# Side-chain replacements in a nanobody directed at an anti-sigma factor antagonist

## The starting design

The starting design was a 113-residue nanobody (VHH) modelled against a largely helical face of an anti-sigma factor antagonist from the Bacteroidota/Chlorobiota group. All structures were predicted, and every statement about binding was computed from them rather than measured.

Target sequence, possibly one domain of the protein: MLTIDHISDGVIRLSGRFDAAQADMAMKELENVSDDTTLDFEELAYISSMGLGILIKTHKQLQEKGKVMRIINVNKHIKDVFRFTSLDKIFKIE

Starting design: QVQLVESGGGLVQPGRSLRLSCAASGYTLSDSIVAWYRQAPGKQRELVASIITPDYKGYADSVKGRFTISRDNGKNTVYLQMNSLKPEDTAVYYCNVIQDNYWGQGTQVTVSS

The two are predicted to dock like this:
């Protein structure tokens, strides 16, 4: 199960498992971002192919508006997923 | 029990084509990140191609324009179409599910005149 919480202005926490079962909800939540956004992955354990696709889409949408998507607190597993897919070269991961 | 089985390898002359298949059982590939790696004798394993979504695929510079990765969810299979093969493409090719680190046993591709 995935939960998405707006913690503070421009900071969104994703918690749980970001998989295809959660995609419709996640897309609706993330399509509304329009300014610089920080995604907090502290509680995110897993991301699937569909989850990555949604992050790529969100990144492109913000980039087209001249805005930045940042990702913080990424665990080792997801960091490896980003590295193996070369998304660490596209996403701003801190 | 998860099993990835690569097939389609063989001995071919330079300039010819091969299509590799990675079929999964006990695991559904449709929501997976799948990659093809290759390893030549005495060299480190290197990433060849990856597929996240139909609209997001990656390729090593050495194979861009010659190799194409694709997925058929109905057959639970990922393909690597390898065109214009060169001797330097000679290697064992492995498919890998990145998220869960599942590997097949590999299929040998040999490109030699």
């Amino acid at each position: 199960m995935l939960t998405i919480d707006h913690i503070s202005d421009g900071v969104i926490r994703l918690s749980g498992r970001f998989d295809a079962a959660q995609a419709d909800m996640a897309m609706k939540e993330l399509e509304n971002v329009s300014d610089d956004t920080t995604l907090d992955f502290e509680e995110l354990a897993y991301i699937s192919s569909m989850g990555l696709g949604i992050l790529i889409k969100t990144h492109k949408q913000l980039q087209e508006k001249g805005k930045v998507m940042r990702i913080i607190n990424v665990n080792k597993h997801i960091k490896d997923v980003f590295r193996f897919t070369s998304l660490d070269k596209i996403f701003k991961i801190e | 029990q998860v099993q990835l089985v690569e097939s389609g390898g063989g001995l071919v002359q330079p300039g010819r084509s091969l299509r590799l298949s990675c079929a999964a059982s006990g695991y559904t590939l449709s929501d997976s990140i799948v990659a093809w790696y290759r390893q030549a004798p005495g060299k480190q394993r290197e990433l060849v191609a990856s597929i996240i979504t139909p609209d997001y695929k990656g390729y090593a510079d050495s194979v861009k324009g010659r190799f194409t990765i694709s997925r058929d969810n109905g057959k639970n299979t990922v393909y690597l179409q390898m065109n214009s093969l060169k001797p330097e493409d000679t290697a064992v090719y492995y498919c890998n599910v990145i998220q869960d680190n599942y590997w097949g046993q590999g299929t040998q591709v040999t490109v030699s005149s």

Residues are numbered sequentially along each chain, without an antibody numbering scheme. In CDR1 of the binder, Asp31 hydrogen-bonded to target Ser48 and to the backbone of Ala20 and Met50, while its own backbone paired with that of Ser49. Binder Ile33 lay against target Ser49, Leu52 and Thr85. In CDR2, Ile52 met those same residues and Leu87, and Tyr56 rested on target Ile56 and Leu87. CDR3 placed Ile98 against target Val81 and Phe84, and Gln99 against target Tyr46.

## Trial 1: Y56H

The CDR2 replacement Y56H was predicted to be tolerated, but brought no gain and was not kept. Histidine stayed against target Ile56 while losing the tyrosine's contact with Leu87. A smaller, more polar ring apparently still covered enough of this hydrophobic patch.

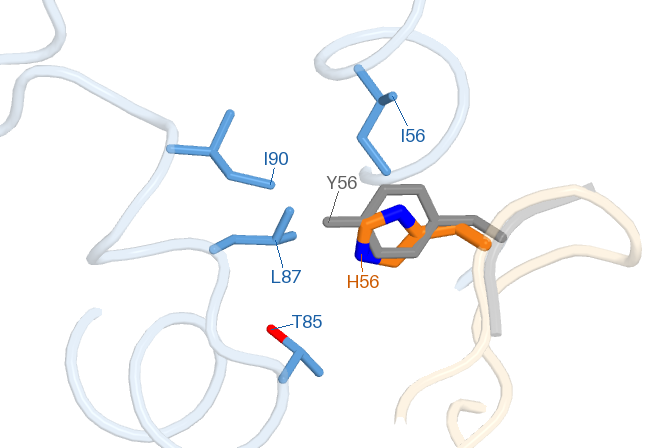
Y56H beside target Ile56, Thr85, Leu87 and Ile90, with the old side chain in gray, the new one in orange and target residues in blue. Dashes in these pictures mark polar contacts in a single prediction; only those that persist from model to model count as bonds in the text.

## Trial 2: G58S

With G58S, the nanobody was predicted to bind better, and this variant became the best design so far. Neither glycine nor serine at this CDR2 position touched the target consistently, so the contacts do not explain the gain. Serine restricts the backbone more than glycine does and may have steadied the region.

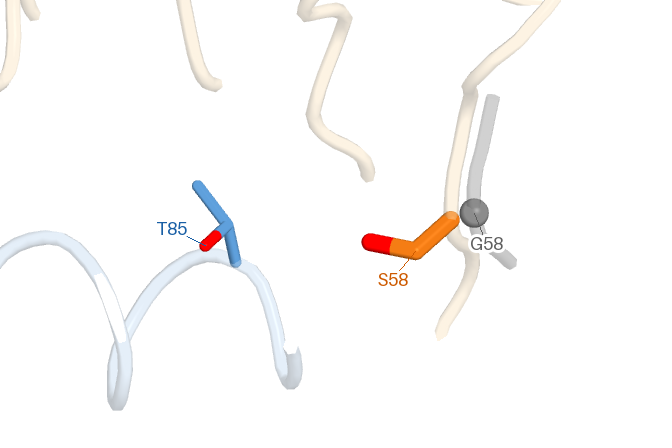
G58S, shown with target Thr85.

## Trial 3: D31Y/Y56F

The pair D31Y/Y56F was predicted to be severely damaging and was discarded. The variant could not be placed reliably on the target, leaving its contacts unknown. One replacement removed the carboxylate from the hydrogen-bond network around target Ala20, Ser48 and Met50, and the other removed a hydroxyl from the ring beside target Ile56 and Leu87. This trial alone could not separate their effects.

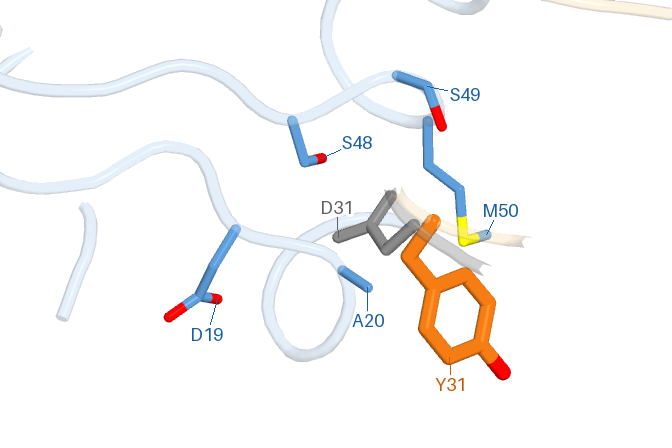
D31Y among target Asp19, Ala20, Ser48, Ser49 and Met50.

## Trial 4: Y56F

On its own, Y56F left predicted binding about the same and was not adopted. Phenylalanine kept the contacts with target Ile56 and Leu87 and also reached Ile90. The hydroxyl therefore seemed dispensable, which pointed to D31Y as the likely source of the preceding loss.

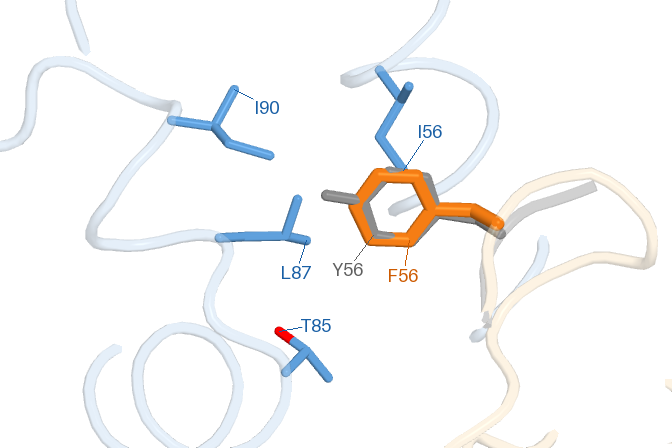
Y56F beside target Ile56, Thr85, Leu87 and Ile90.

## Trial 5: T53L

T53L, in CDR2, was predicted to be tolerated without improving on the best design so far. Threonine had only grazed target Ser49 and Gly53, whereas leucine settled against Gly53. The added contact may have buried too little surface to matter, and threonine was retained.

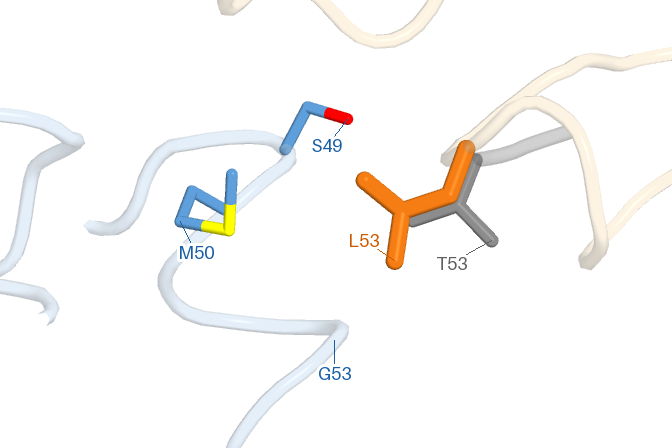
T53L near target Ser49, Met50 and Gly53.

## Trial 6: I52H

The I52H variant was predicted to bind far worse and was set aside. Binder Ile52 had nestled among target Ser49, Leu52, Thr85 and Leu87, with a backbone hydrogen bond to Ser49. With histidine, no dependable binding arrangement emerged. A flat, polar ring probably suited this largely aliphatic site poorly in both shape and chemistry.

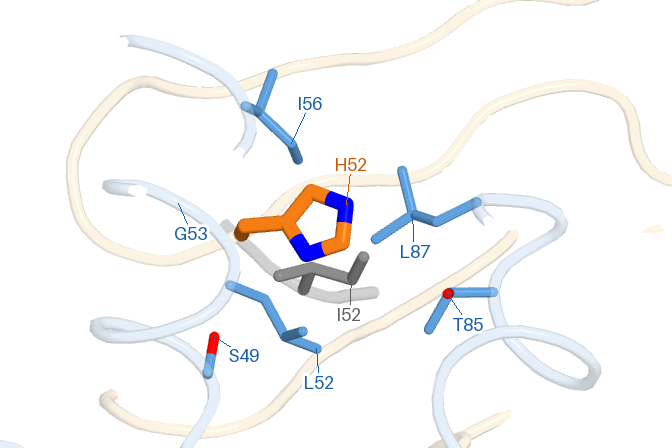
I52H among target Ser49, Leu52, Thr85 and Leu87.

## Trial 7: Q99L

In CDR3, Q99L was predicted to be damaging, so glutamine stayed. Leucine kept the contact with target Tyr46 and added His77 and Val81. Elsewhere, binder Asp31 gained hydrogen bonding to target Ser49, and binder Ile33 lost touch with target Thr85. These mostly added contacts do not readily explain the decline, although the branched leucine may have fitted awkwardly.

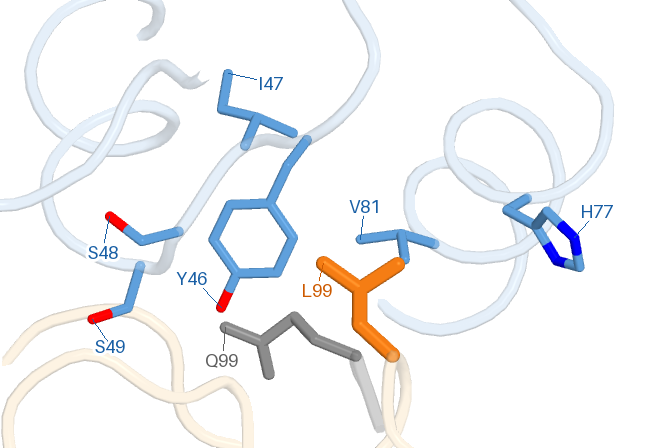
Q99L with target Tyr46, Ile47, His77 and Val81.

## Trial 8: D31V/I33N

Combining two CDR1 replacements, D31V/I33N, gave a design predicted to bind far worse, and neither was kept. Its position on the target was uncertain. Valine cannot reproduce the side-chain hydrogen bonds of aspartate, and asparagine put a polar amide where isoleucine had lain against target Ser49, Leu52 and Thr85. Either change, or both, could have been responsible.

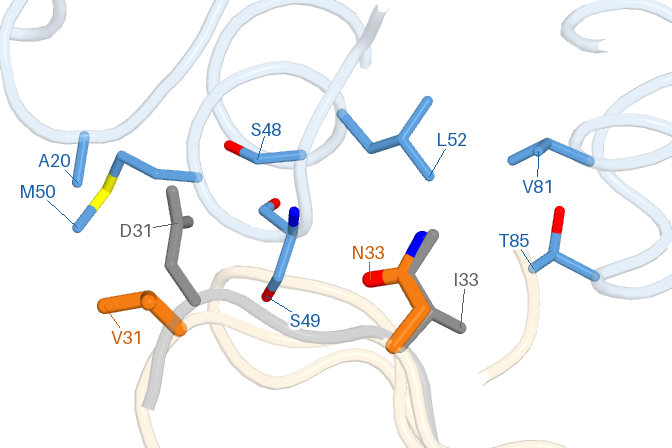
D31V/I33N laid onto the earlier design's pose, with target Ala20, Ser48, Ser49, Met50, Leu52 and Thr85.

## Trial 9: S32D

S32D was predicted to be highly damaging and was rejected. Binder Ser32 had merely brushed target Ser49, yet the aspartate variant yielded no trustworthy model of the complex. So light a contact does not account for the loss. A second negative charge directly beside binder Asp31 may have disturbed the loop or been costly to remove from water.

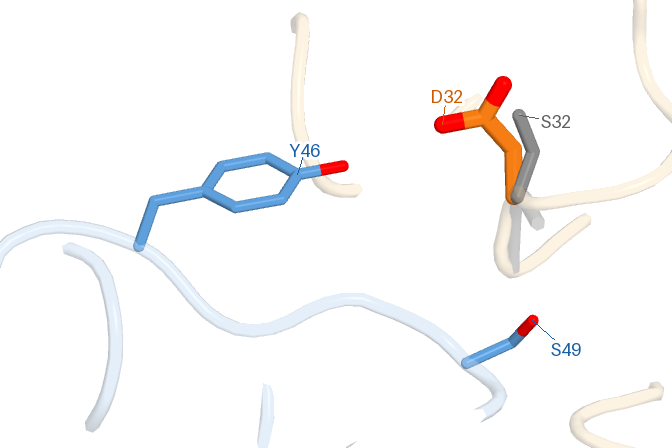
S32D near target Tyr46 and Ser49.

## Trial 10: Y56S

Predicted binding fell sharply with Y56S, which was not carried forward. Tyrosine had covered target Ile56 and Leu87, whereas the serine variant had no well-defined placement. Since histidine and phenylalanine had both been tolerated, the position seemed to need a ring, or comparable bulk, to span the patch.

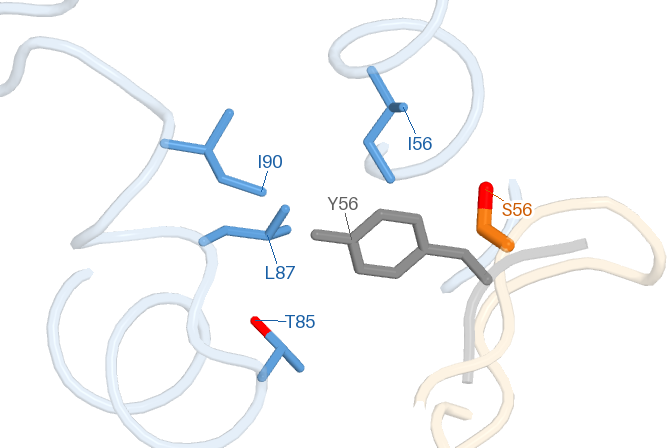
Y56S beside target Ile56, Thr85, Leu87 and Ile90.

## Trial 11: Q99M

Q99M was predicted to be advantageous and joined G58S in the best design so far. Glutamine had rested only on target Tyr46, but methionine also reached Ile47, Ile78 and Val81. Other contacts shifted too: binder Leu47, in the framework, met target Phe84, binder Ser50 hydrogen-bonded to the Phe84 backbone, and binder Ile33 exchanged target Thr85 for Ser48.

Hydrophobicity alone cannot explain the result, given the decline with leucine. The longer, unbranched methionine could plausibly bend toward nonpolar residues that leucine had not reached.

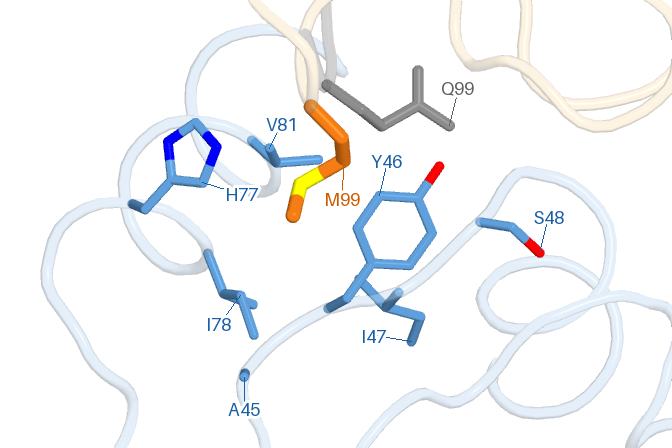
Q99M among target Tyr46, Ile47, His77, Ile78 and Val81.

## Trial 12: D31Y

Made singly, D31Y was predicted to be severely damaging, and aspartate remained. No reliable complex was obtained, and here the loss could be assigned to this one replacement. A compact carboxylate is well suited to accepting hydrogen bonds from backbone amides and a serine hydroxyl. The bulky tyrosine presumably could not take over that role at target Ala20, Met50 and Ser48.

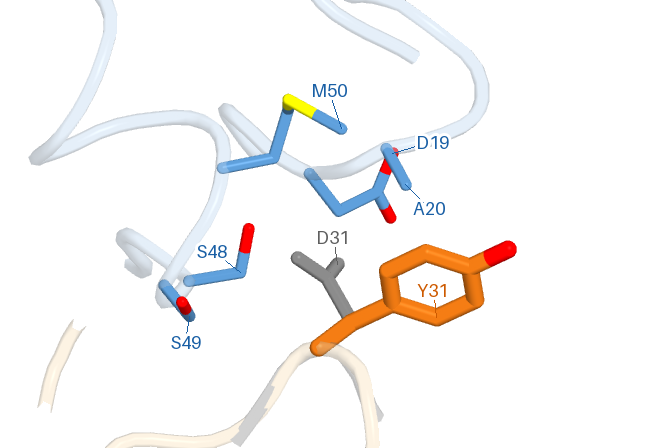
D31Y laid onto the earlier design's pose, with target Asp19, Ala20, Ser48, Ser49 and Met50.

## Trial 13: I52V/Y56F

The I52V/Y56F variant was predicted to bind better, and both replacements were carried forward. Valine preserved the backbone hydrogen bond to target Ser49 and the contacts with Leu52 and Thr85, but no longer packed against Ser49 or Leu87. Phenylalanine touched target Ile56, Leu87 and Ile90, as tyrosine by then also did. The contacts thus offered no clear reason for the gain. Y56F had been neutral in an earlier background, but I52V was never tested alone, so the credit belongs to the pair.

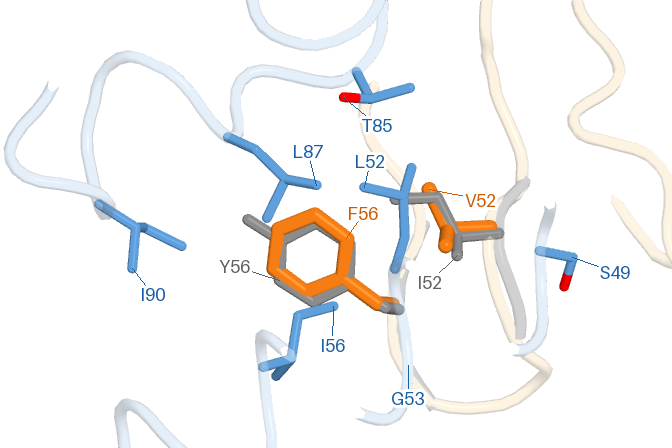
I52V/Y56F with target Ser49, Leu52, Ile56, Thr85, Leu87 and Ile90.

## Trial 14: S32A/P54A

Together, S32A/P54A were predicted to be advantageous and entered the best design so far. Binder Ala32 skimmed target Ser49 just as serine had, and binder position 54 made no lasting contact as either proline or alanine. Binder Val52, however, now packed against Ser49. A small adjustment of the loops is a possible explanation, though the separate contributions remained unknown.

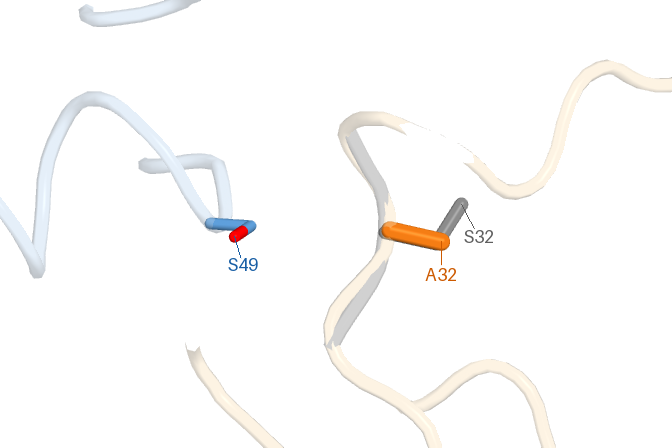
S32A beside target Ser49.

## Trial 15: V52M

With V52M, the design was predicted to bind far worse, and valine was kept. Valine had fitted against target Ser49, Leu52 and Thr85, but the methionine variant could not be positioned with confidence. Taken with I52H, this suggested a confined site that favored compact, β-branched side chains, where even a nonpolar residue could be too long.

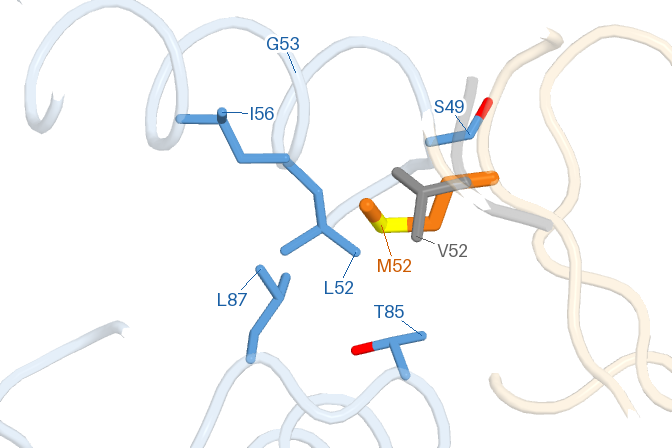
V52M among target Ser49, Leu52, Thr85 and Leu87.

## Trial 16: T53I

T53I made little difference to predicted binding and was not retained. Isoleucine lay against target Gly53, replacing threonine's glancing contacts with Ser49 and Gly53. As with leucine, extra nonpolar bulk here appeared to offer little.

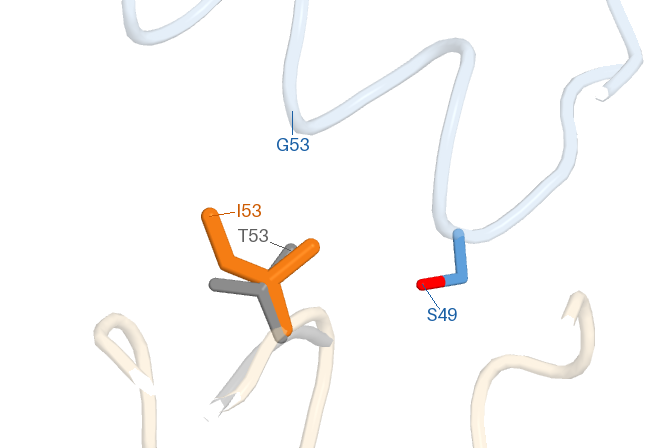
T53I near target Ser49 and Gly53.

## The final design: S32A/I52V/P54A/Y56F/G58S/Q99M

The best design overall came from trial 14. It was predicted to bind far better than the starting design, and its interface was modelled with confidence.

Final design: QVQLVESGGGLVQPGRSLRLSCAASGYTLSDAIVAWYRQAPGKQRELVASIVTADFKSYADSVKGRFTISRDNGKNTVYLQMNSLKPEDTAVYYCNVIMDNYWGQGTQVTVSS

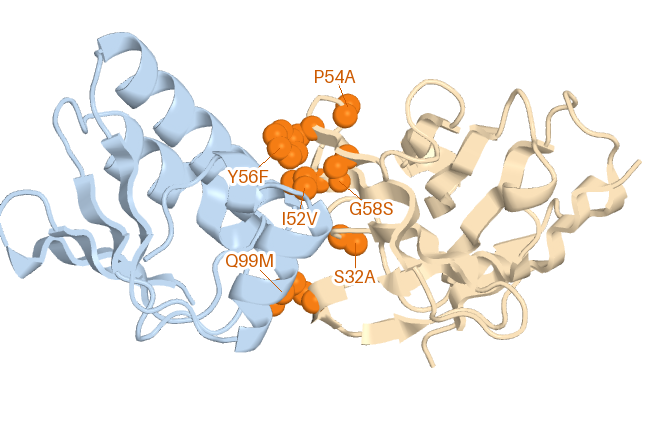
The whole final complex, with the target in pale blue, the binder in pale orange and side chains that differ from the start as orange spheres.

## What the target wants from a binder

The predictions favored a polar anchor beside closely fitted hydrophobic contacts. Binder Asp31 supplied the anchor at target Ala20 and Ser48 to Met50, with binder Ile33 packed alongside. Binder position 52 favored valine or isoleucine against target Leu52 and Thr85, position 56 an aromatic ring over target Ile56, Leu87 and Ile90, and position 99 a flexible methionine, which in the final model met target Tyr46, Ile47, His77 and Val81.

Binder Leu47, Ser50 and Ile98 around target Phe84, and a hydrogen bond from binder Asp100 to target Tyr46, completed the interface, although these positions were never varied. Binder Ser58 and the Ala32/Ala54 pair were also favored despite little or no direct contact, whereas enlarging position 53 brought no benefit.

In the binder, the predictions argued against tyrosine at 31, the D31V/I33N pair, aspartate at 32, histidine or methionine at 52, serine at 56 and leucine at 99. Methionine was advantageous at one site and severely damaging at another, suggesting that each nonpolar side chain had to match the shape of its own site.